Refining a nanobody against the protein subunit of ribonuclease P

The target is the ribonuclease P protein component from Pseudomonadota, possibly a single domain of it. It is the protein partner of the RNA that trims the leading end of precursor transfer RNAs. The binder is a nanobody, a single antibody domain that meets its target mainly through three loops, CDR1 to CDR3.

Target sequence: MPDVTPEHRPPAAGAPEGIPSPARLERLRRRRDFLRVAAARNKFVTPGMVVQAAPRPSGDDAIGVGFTVTRKVGSAVVRNRARRRLREIARQHLPLCGQPGTDYVLIGRGATVSRPFARLASDLARALSALHRRRRQGGTSA

Starting nanobody sequence: QVQLQESGGGLVQAGGSLRLSCAASGSISRDDPMGWYRQAPGKQREFVAISFGDYTRYAGSVKGRFTISRDNAKNTVYLQMNSLEPEDTAVYYCNVFYNIRQYWGQGTQVTVSA

Co-folded model of the target and the binder:
């Protein structure tokens, strides 16, 4: 009897389950890292979030990401939801769309908790495109 | 849900060129990332190129030889591959990020002979 159950079959070529990433995504946890990224004064505002960016001091090719949500956004429950939504968007998008060697901070806004996920994803993509354009490392062509 | 249709793969001699195409269905905007990845036998799938908005990025191993471009009106992304080397032999996959999900094509084989 042939065994074709998914548990015993290796993934077929072209049918990825885990999405490969060109860069490792690391969480920023130290206040000093949040302050350093803010001090770079390189940010972009969208309806669903503010995105700040700065080069990683280590010089490696990882991508760092930190999350902040101010108390003005709402209660602890609301802020936790906003943080969770930003974390999921970042987990999905930054490994492939972020610039290797860069730290980002995603800042929750009032709309973060209610804005459709697809729009939050578009906000991040727009922010990344704009932030990378501002750094102007040459060779940018479309 | 998004469907991806890849084309343009084949056999080519070292030094040659190929152009891959990938058409996506649905309401893909210019800000939705589209890209190319490849997987050689026995290796992990690796990033090749990505395009969204006005931004493009390339893997170091292909920079200067490969060019990603995009026709947003047709929801199509292209990969122009020049100066091909045997090490570029792989299955090339198209990818799009849409509505917080990644969609992948089935892949197209590129074989570069000495």
């Amino acid at each position: 009897m042939p065994d074709v159950t998914p548990e015993h079959r290796p993934p077929a070529a072209g049918a990825p389950e885990g999405i490969p990433s060109p860069a490792r995504l690391e969480r920023l946890r130290r206040r000093r890292d949040f302050l350093r990224v803010a001090a770079a004064r390189n940010k972009f505002v969208t309806p669903g979030m503010v995105v700040q960016a700065a080069p990683r001091p280590s010089g490696d090719d990882a991508i760092g990401v930190g999350f902040t949500v101010t108390r003005k956004v709402g209660s602890a429950v609301v802020r936790n939801r906003a943080r969770r939504r930003l974390r999921e968007i970042a987990r999905q998008h930054l490994p492939l769309c972020g610039q290797p060697g860069t730290d980002y901070v995603l800042i929750g806004r009032g709309a973060t908790v209610s804005r459709p996920f697809a729009r939050l994803a578009s906000d991040l993509a727009r922010a990344l495109s704009a932030l990378h354009r501002r750094r102007r490392q040459g060779g940018t062509s479309a | 849900q998004v469907q991806l249709q890849e084309s343009g793969g084949g056999l080519v001699q070292a030094g040659g060129s190929l152009r891959l195409s990938c058409a996506a269905s649905g309401s893909i905007s210019r800000d939705d990332p589209m890209g190319w990845y490849r997987q050689a036998p026995g290796k992990q799938r690796e990033f090749v190129a990505i395009s969204f908005g006005d931004y493009t990025r390339y893997a170091g191993s292909v920079k200067g030889r490969f060019t990603i471009s995009r026709d947003n009106a047709k929801n199509t992304v292209y990969l122009q591959m020049n100066s091909l080397e045997p090490e570029d032999t792989a299955v090339y996959y198209c990818n799009v990020f849409y509505n917080i999900r990644q969609y992948w094509g089935q892949g197209t084989q590129v074989t570069v002979s000495a």

Residues are numbered sequentially along each chain as shown, so nanobody numbers may differ from standard antibody schemes. All the structures and all the gains or losses in binding described here come from computation; none has been measured.

The site combines helical residues, including Gln92, His93, Leu96, Cys97, Phe117, Arg126, Leu128, Ser129, His132 and Arg133, with loop residues such as Ile19, Pro20, Gln99 and Pro100. It offers greasy patches from Leu96, Cys97 and Leu128 beside a strongly basic stretch. Each variant below is compared with the parent sequence, meaning the best design up to that point.

The first variant is Arg57Val/Phe97Tyr. In the parent sequence, the binder's Arg57, in CDR2, hydrogen-bonds to the backbone of the target's Leu96 and Gly98 and rests on Pro100. Phe97, in CDR3, covers Gln92, His93 and Leu96. Computed against the parent sequence, the double mutation is strongly negative for binding, and the parent stays. The model finds no placement it trusts, so the contacts explain little, and the two mutations cannot be judged separately.

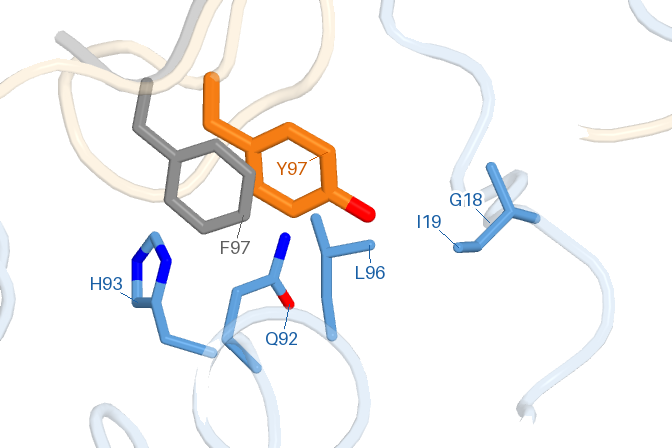
Close-up of Phe97Tyr, with the old side chain in gray, the new one in orange and target residues including Gln92, His93 and Leu96 in blue. The close-ups each come from a single predicted structure, whose polar contacts are dashed; the discussion ignores those that don't recur across predictions.

The next variant is Gly53Ala/Asn95Phe. Gly53 in CDR2 only grazes the target's Ser129, and Asn95 in CDR3 only grazes Leu96. Together, the mutations are predicted to make binding stronger, and the pair becomes the parent sequence. Ala53 now rests on Arg126, and its backbone hydrogen-bonds to Ser129 and Arg133, while Phe95 covers Leu96. The binder also shifts, and Asp54 loses its salt bridge with Arg133. Added apolar surface probably helps, but the share owed to each mutation is unknown.

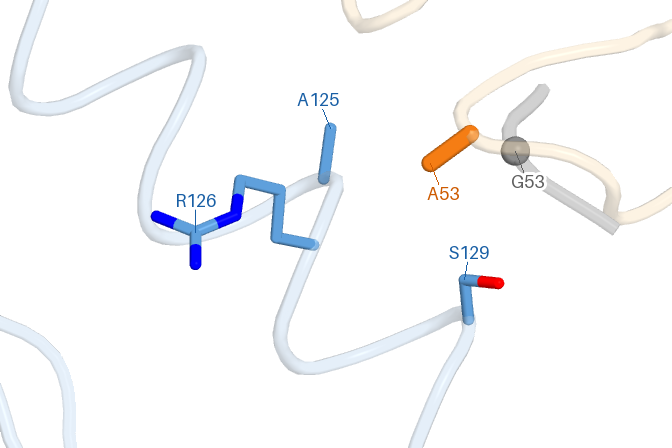
Close-up of Gly53Ala beside the target's Ala125, Arg126 and Ser129.

Asp54Pro comes next, also in CDR2. In the parent sequence, Asp54 makes only light contact with the target's Ser129 and Arg133. The entry for this variant against the target is a predicted regression, and a large one, so the parent sequence is kept. No trustworthy placement emerges. Proline removes a negative charge near a basic surface and stiffens the loop, and either could contribute.

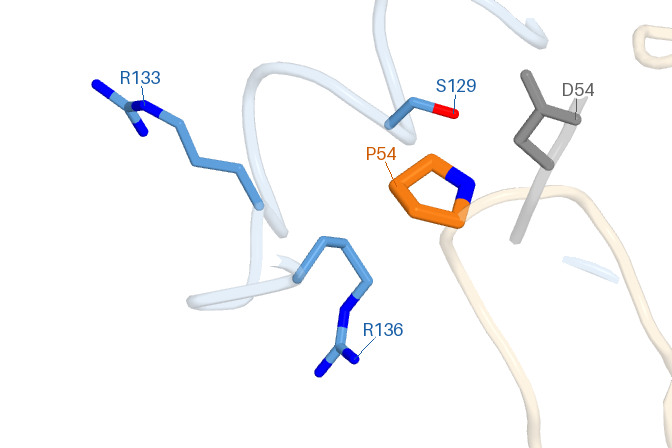
Close-up of Asp54Pro near the target's Ser129, Arg133 and Arg136.

Phe52Tyr adds a hydroxyl group to a CDR2 ring that lies against the target's Cys97, Ala125 and Leu128. Taken alone, this variant may well bind less tightly than the parent sequence, according to the model, so it is not carried forward. Tyr52 keeps those contacts and even gains hydrogen bonds to His132 and the backbone of Cys97. However, the binder shifts and Ala53 loses its backbone hydrogen bonds to Ser129 and Arg133. A polar group probably fits this greasy patch less comfortably.

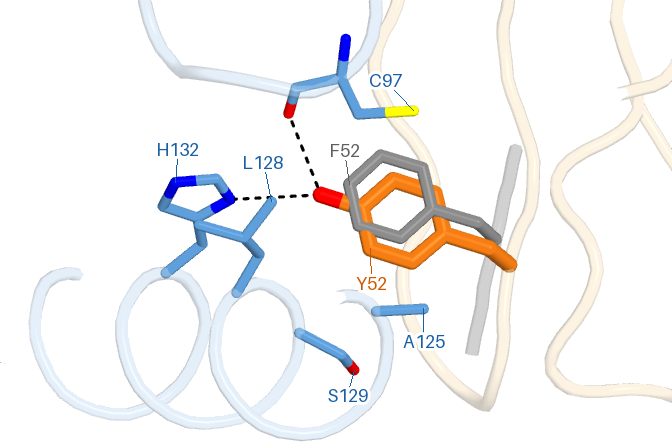
Close-up of Phe52Tyr among target residues including Cys97, Leu128 and His132.

Phe95Ile swaps one apolar CDR3 side chain for another, where Phe95 covers the target's Leu96. The computed comparison is flat for binding, and the parent sequence stays unchanged. Ile95 makes only slight contact with Leu96, so the aromatic ring seems to add little here beyond what a smaller apolar side chain supplies.

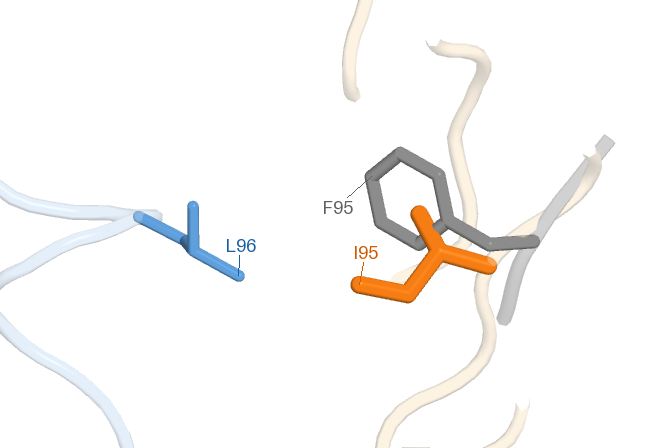
Close-up of Phe95Ile beside the target's Leu96.

Gln102Asp places a negative charge near the end of CDR3, where Gln102 has only a light contact with the target's Gln92. The mutation is predicted to make binding much weaker, and it is dropped. Asp102 does gain a hydrogen bond to Gln92, but the binder shifts, and Arg45 in the framework loses its contact with Pro20. One polar bond probably does not repay the cost of placing a charge at this partly greasy edge.

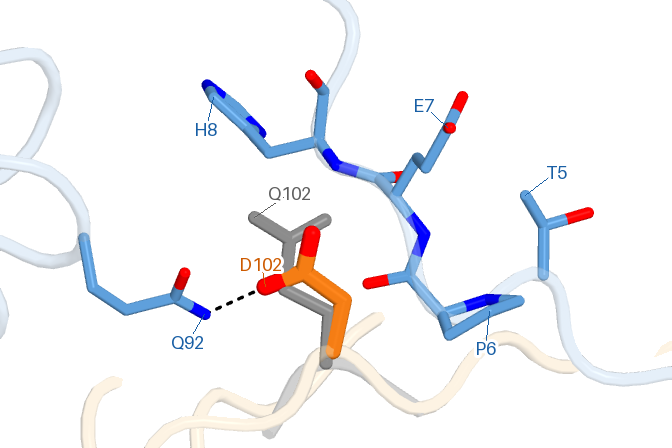
Close-up of Gln102Asp near the target's Gln92, with the old binder laid onto the new pose.

Ile100Gln replaces an apolar CDR3 side chain that touches the target's Ile89, Gln92 and Phe117. The entry for this variant is a predicted improvement on the parent sequence, and the mutation is carried forward. Gln100 still touches Gln92 and Phe117 but leaves Ile89. A polar side chain probably suits the neighborhood of Gln92 well, although the binder also shifts and Arg30 comes near the like-charged Arg126.

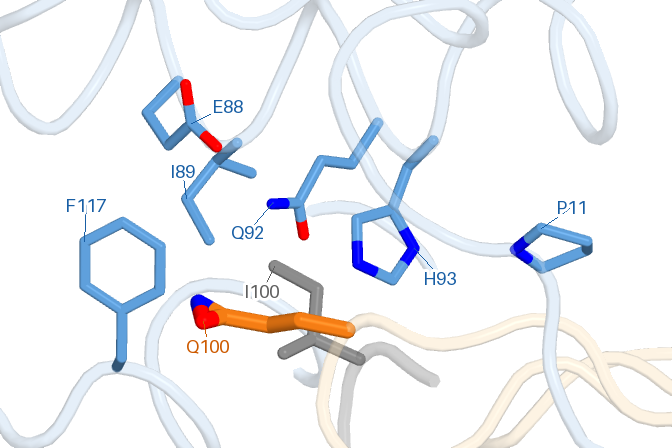
Close-up of Ile100Gln near target residues including Ile89, Gln92 and Phe117.

Asp54Pro is now tested again, in the new parent sequence, where Asp54 only grazes the target's Ser129. Taken alone, the variant may well bind far less tightly than the parent, the model suggests, and it is set aside. This time there is a pose to examine: Pro54 rests on Arg126, and Tyr55 moves to Cys97, but Asp31 loses its contacts with Ser122 and Arg126. Losing the acid beside a basic surface remains a plausible reason.

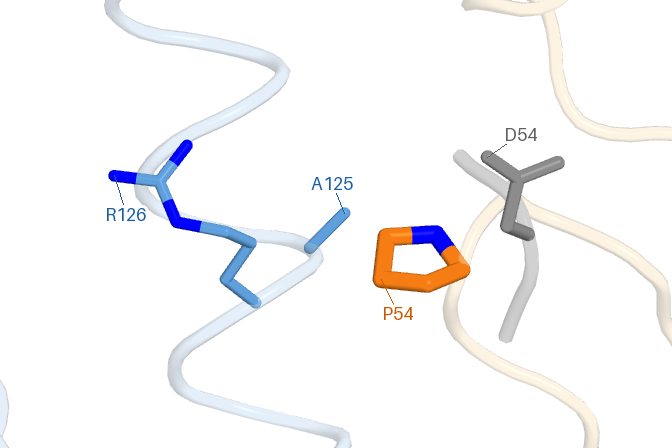
Close-up of Asp54Pro near the target's Ala125 and Arg126, with the old binder laid onto the new pose.

Phe97Arg puts a long, charged side chain where the CDR3 ring covers the target's Gln92, His93 and Leu96. Computed against the parent sequence, it is strongly negative for binding, and the parent stays. Arg97 hydrogen-bonds to the backbone of Gln92 and still touches Gln92 and Leu96, but it no longer covers His93. A charged side chain is probably a poor substitute for an aromatic ring against Leu96.

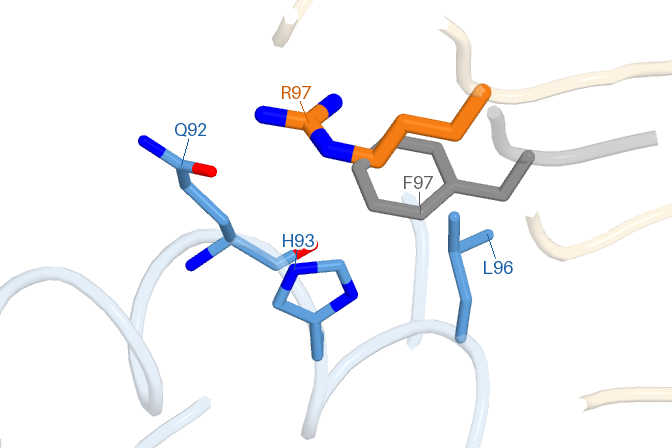
Close-up of Phe97Arg beside the target's Gln92, His93 and Leu96.

Phe52Val keeps the CDR2 side chain apolar but shrinks it, where Phe52 touches the target's Cys97, Ala125 and Leu128. The mutation is predicted to make binding much weaker, and it is not kept. Val52 reaches only Ala125. Asp54 regains a salt bridge with Arg133, yet that does not rescue the prediction. The smaller side chain probably leaves the greasy patch poorly filled.

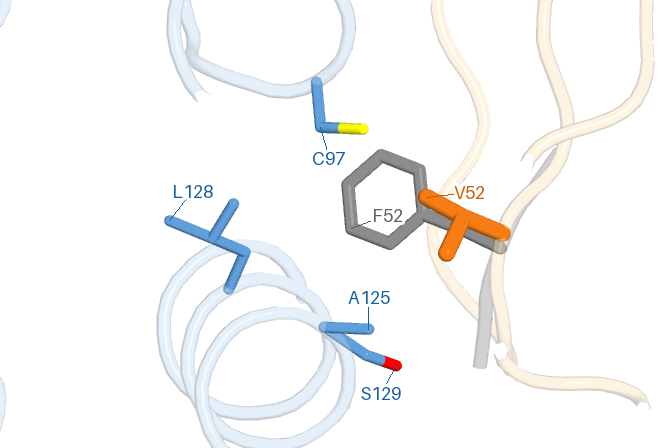
Close-up of Phe52Val near target residues including Cys97, Ala125 and Leu128.

Gln102Met returns to the end of CDR3, where Gln102 now lies against the target's Leu96. The entry for this variant is a predicted improvement, and it becomes the parent sequence. Met102 rests on Ile19, while Pro33 takes up contact with Leu96, and Tyr37 and Trp104 settle on Pro20. A flexible, apolar side chain probably suits these greasy neighbors.

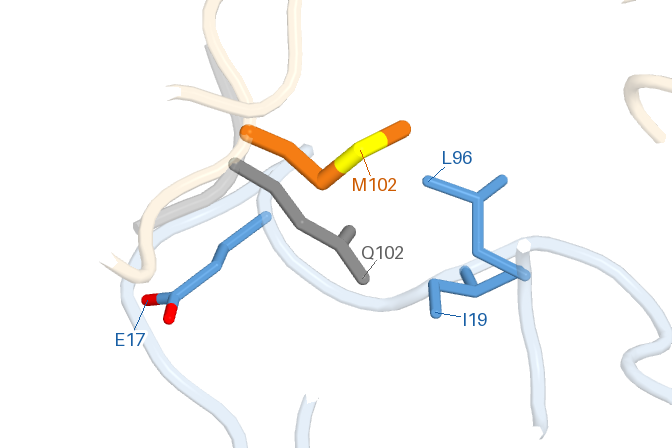
Close-up of Gln102Met near the target's Glu17, Ile19 and Leu96.

Tyr55His alters a CDR2 residue that hydrogen-bonds to the target's Gln99 and rests on Ser129 and His132. Taken alone, this variant may well bind less tightly than the parent sequence, by the model's estimate, so the parent is retained. His55 only grazes Gln99 and His132, and Asp31 exchanges its contacts with Ser122 and Arg126 for a hydrogen bond to Ser129. The smaller ring probably cannot replace what tyrosine provides.

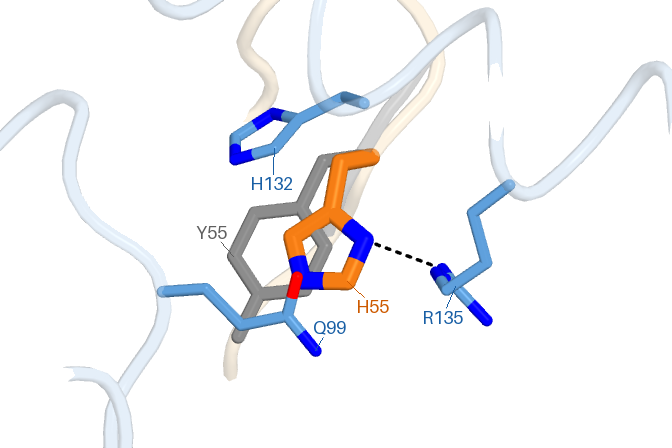
Close-up of Tyr55His near the target's Gln99, His132 and Arg135, with the old binder laid onto the new pose.

Tyr55Phe keeps the ring at the same position and removes only the hydroxyl group, which can hydrogen-bond to the target's Gln99. The computed comparison is strongly negative for binding, and the mutation is dropped. Phe55 turns to Ala125, Leu128 and Ser129, the binder shifts, and Ala53 leaves Arg126. Tyrosine's polar group therefore seems to matter as well as its ring.

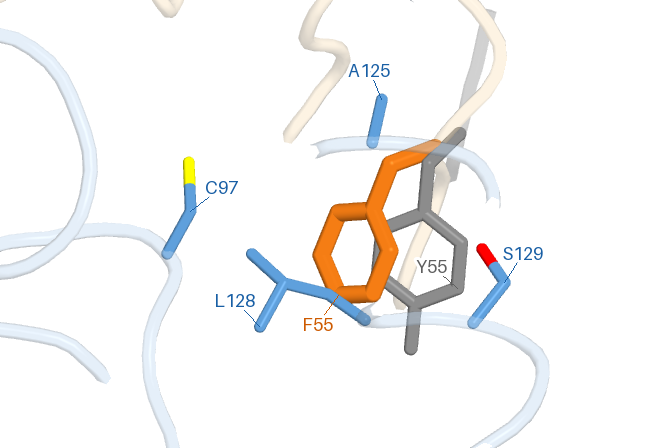
Close-up of Tyr55Phe near target residues including Leu128 and Ser129, with the old binder laid onto the new pose.

Phe52Gly/Arg57Thr changes two CDR2 residues at once. Phe52 covers the target's Cys97, Ala125 and Leu128, while Arg57 hydrogen-bonds to the backbone of Leu96 and rests on Pro100. Together, the mutations are predicted to make binding much weaker, and neither is kept. Gly52 has no lasting contact, Thr57 moves to Arg126, and the binder adopts a different pose. Both lose side-chain bulk, but their separate effects remain unknown.

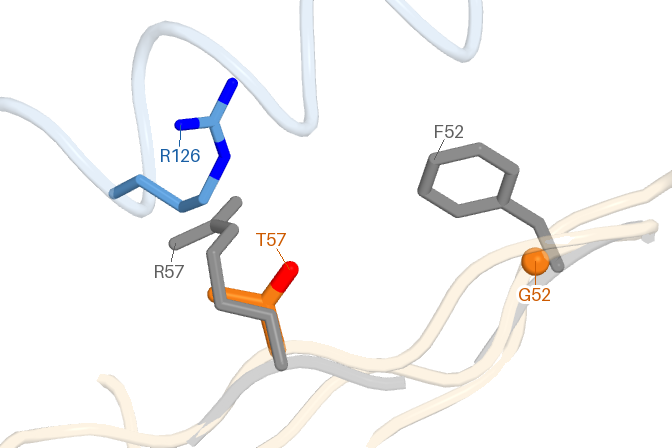
Close-up of Phe52Gly/Arg57Thr near the target's Arg126, with the old binder laid onto the new pose.

Arg57Lys preserves the positive charge at a position that hydrogen-bonds to the backbone of the target's Leu96 and rests on Pro100. The entry for this variant is a large predicted regression, and the parent sequence stands. Lys57 only grazes Gly98 and Gln99, in a different pose. Charge alone is probably not enough here; arginine's broader, hydrogen-bonding head group appears to matter.

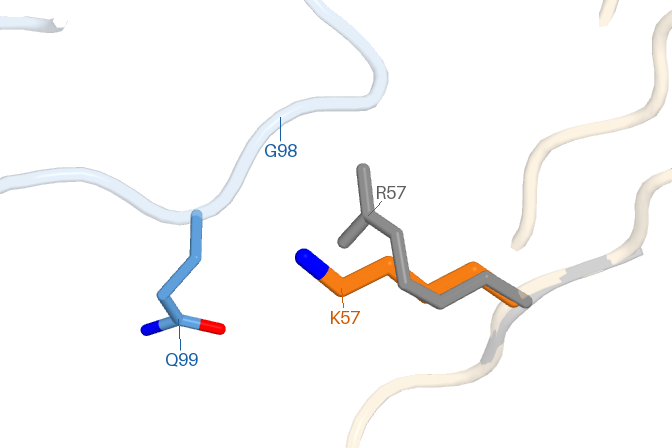
Close-up of Arg57Lys near the target's Gly98 and Gln99, with the old binder laid onto the new pose.

The best design overall is therefore the one carrying Gly53Ala, Asn95Phe, Ile100Gln and Gln102Met. It is predicted to bind far more strongly than the starting nanobody, and the model is confident in its interface.

Final nanobody sequence: QVQLQESGGGLVQAGGSLRLSCAASGSISRDDPMGWYRQAPGKQREFVAISFADYTRYAGSVKGRFTISRDNAKNTVYLQMNSLEPEDTAVYYCFVFYNQRMYWGQGTQVTVSA

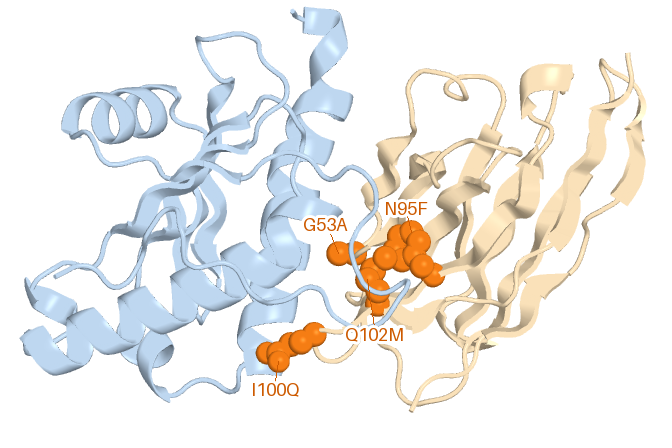
The whole final complex, with the target in pale blue, the binder in pale orange and the side chains that differ from the start as orange spheres.

For this target, the predictions favor a CDR2 that combines greasy and polar contacts. Position 52 needs the full, apolar ring of phenylalanine against Cys97, Ala125 and Leu128; both valine and tyrosine fall short. Position 55 needs tyrosine, ring and hydroxyl together, near Gln99, Ser129 and His132. Position 57 needs arginine to reach the backbone of Leu96 and cover Pro100, since lysine is no substitute. At position 54, proline is best avoided.

In CDR3, phenylalanine at 97 suits Gln92, His93 and Leu96. Arginine is unfavorable there, while tyrosine remains unresolved because it was tested only alongside another mutation. Position 95 accepts either phenylalanine or isoleucine near Leu96. Position 100 favors glutamine over isoleucine beside Gln92, and position 102 favors methionine near Ile19 over glutamine, with aspartate worse still. Alanine at 53 belongs to a favorable pair, but its own contribution is uncertain. A new hydrogen bond or salt bridge is not enough by itself: several variants gain one and are still predicted to bind less well.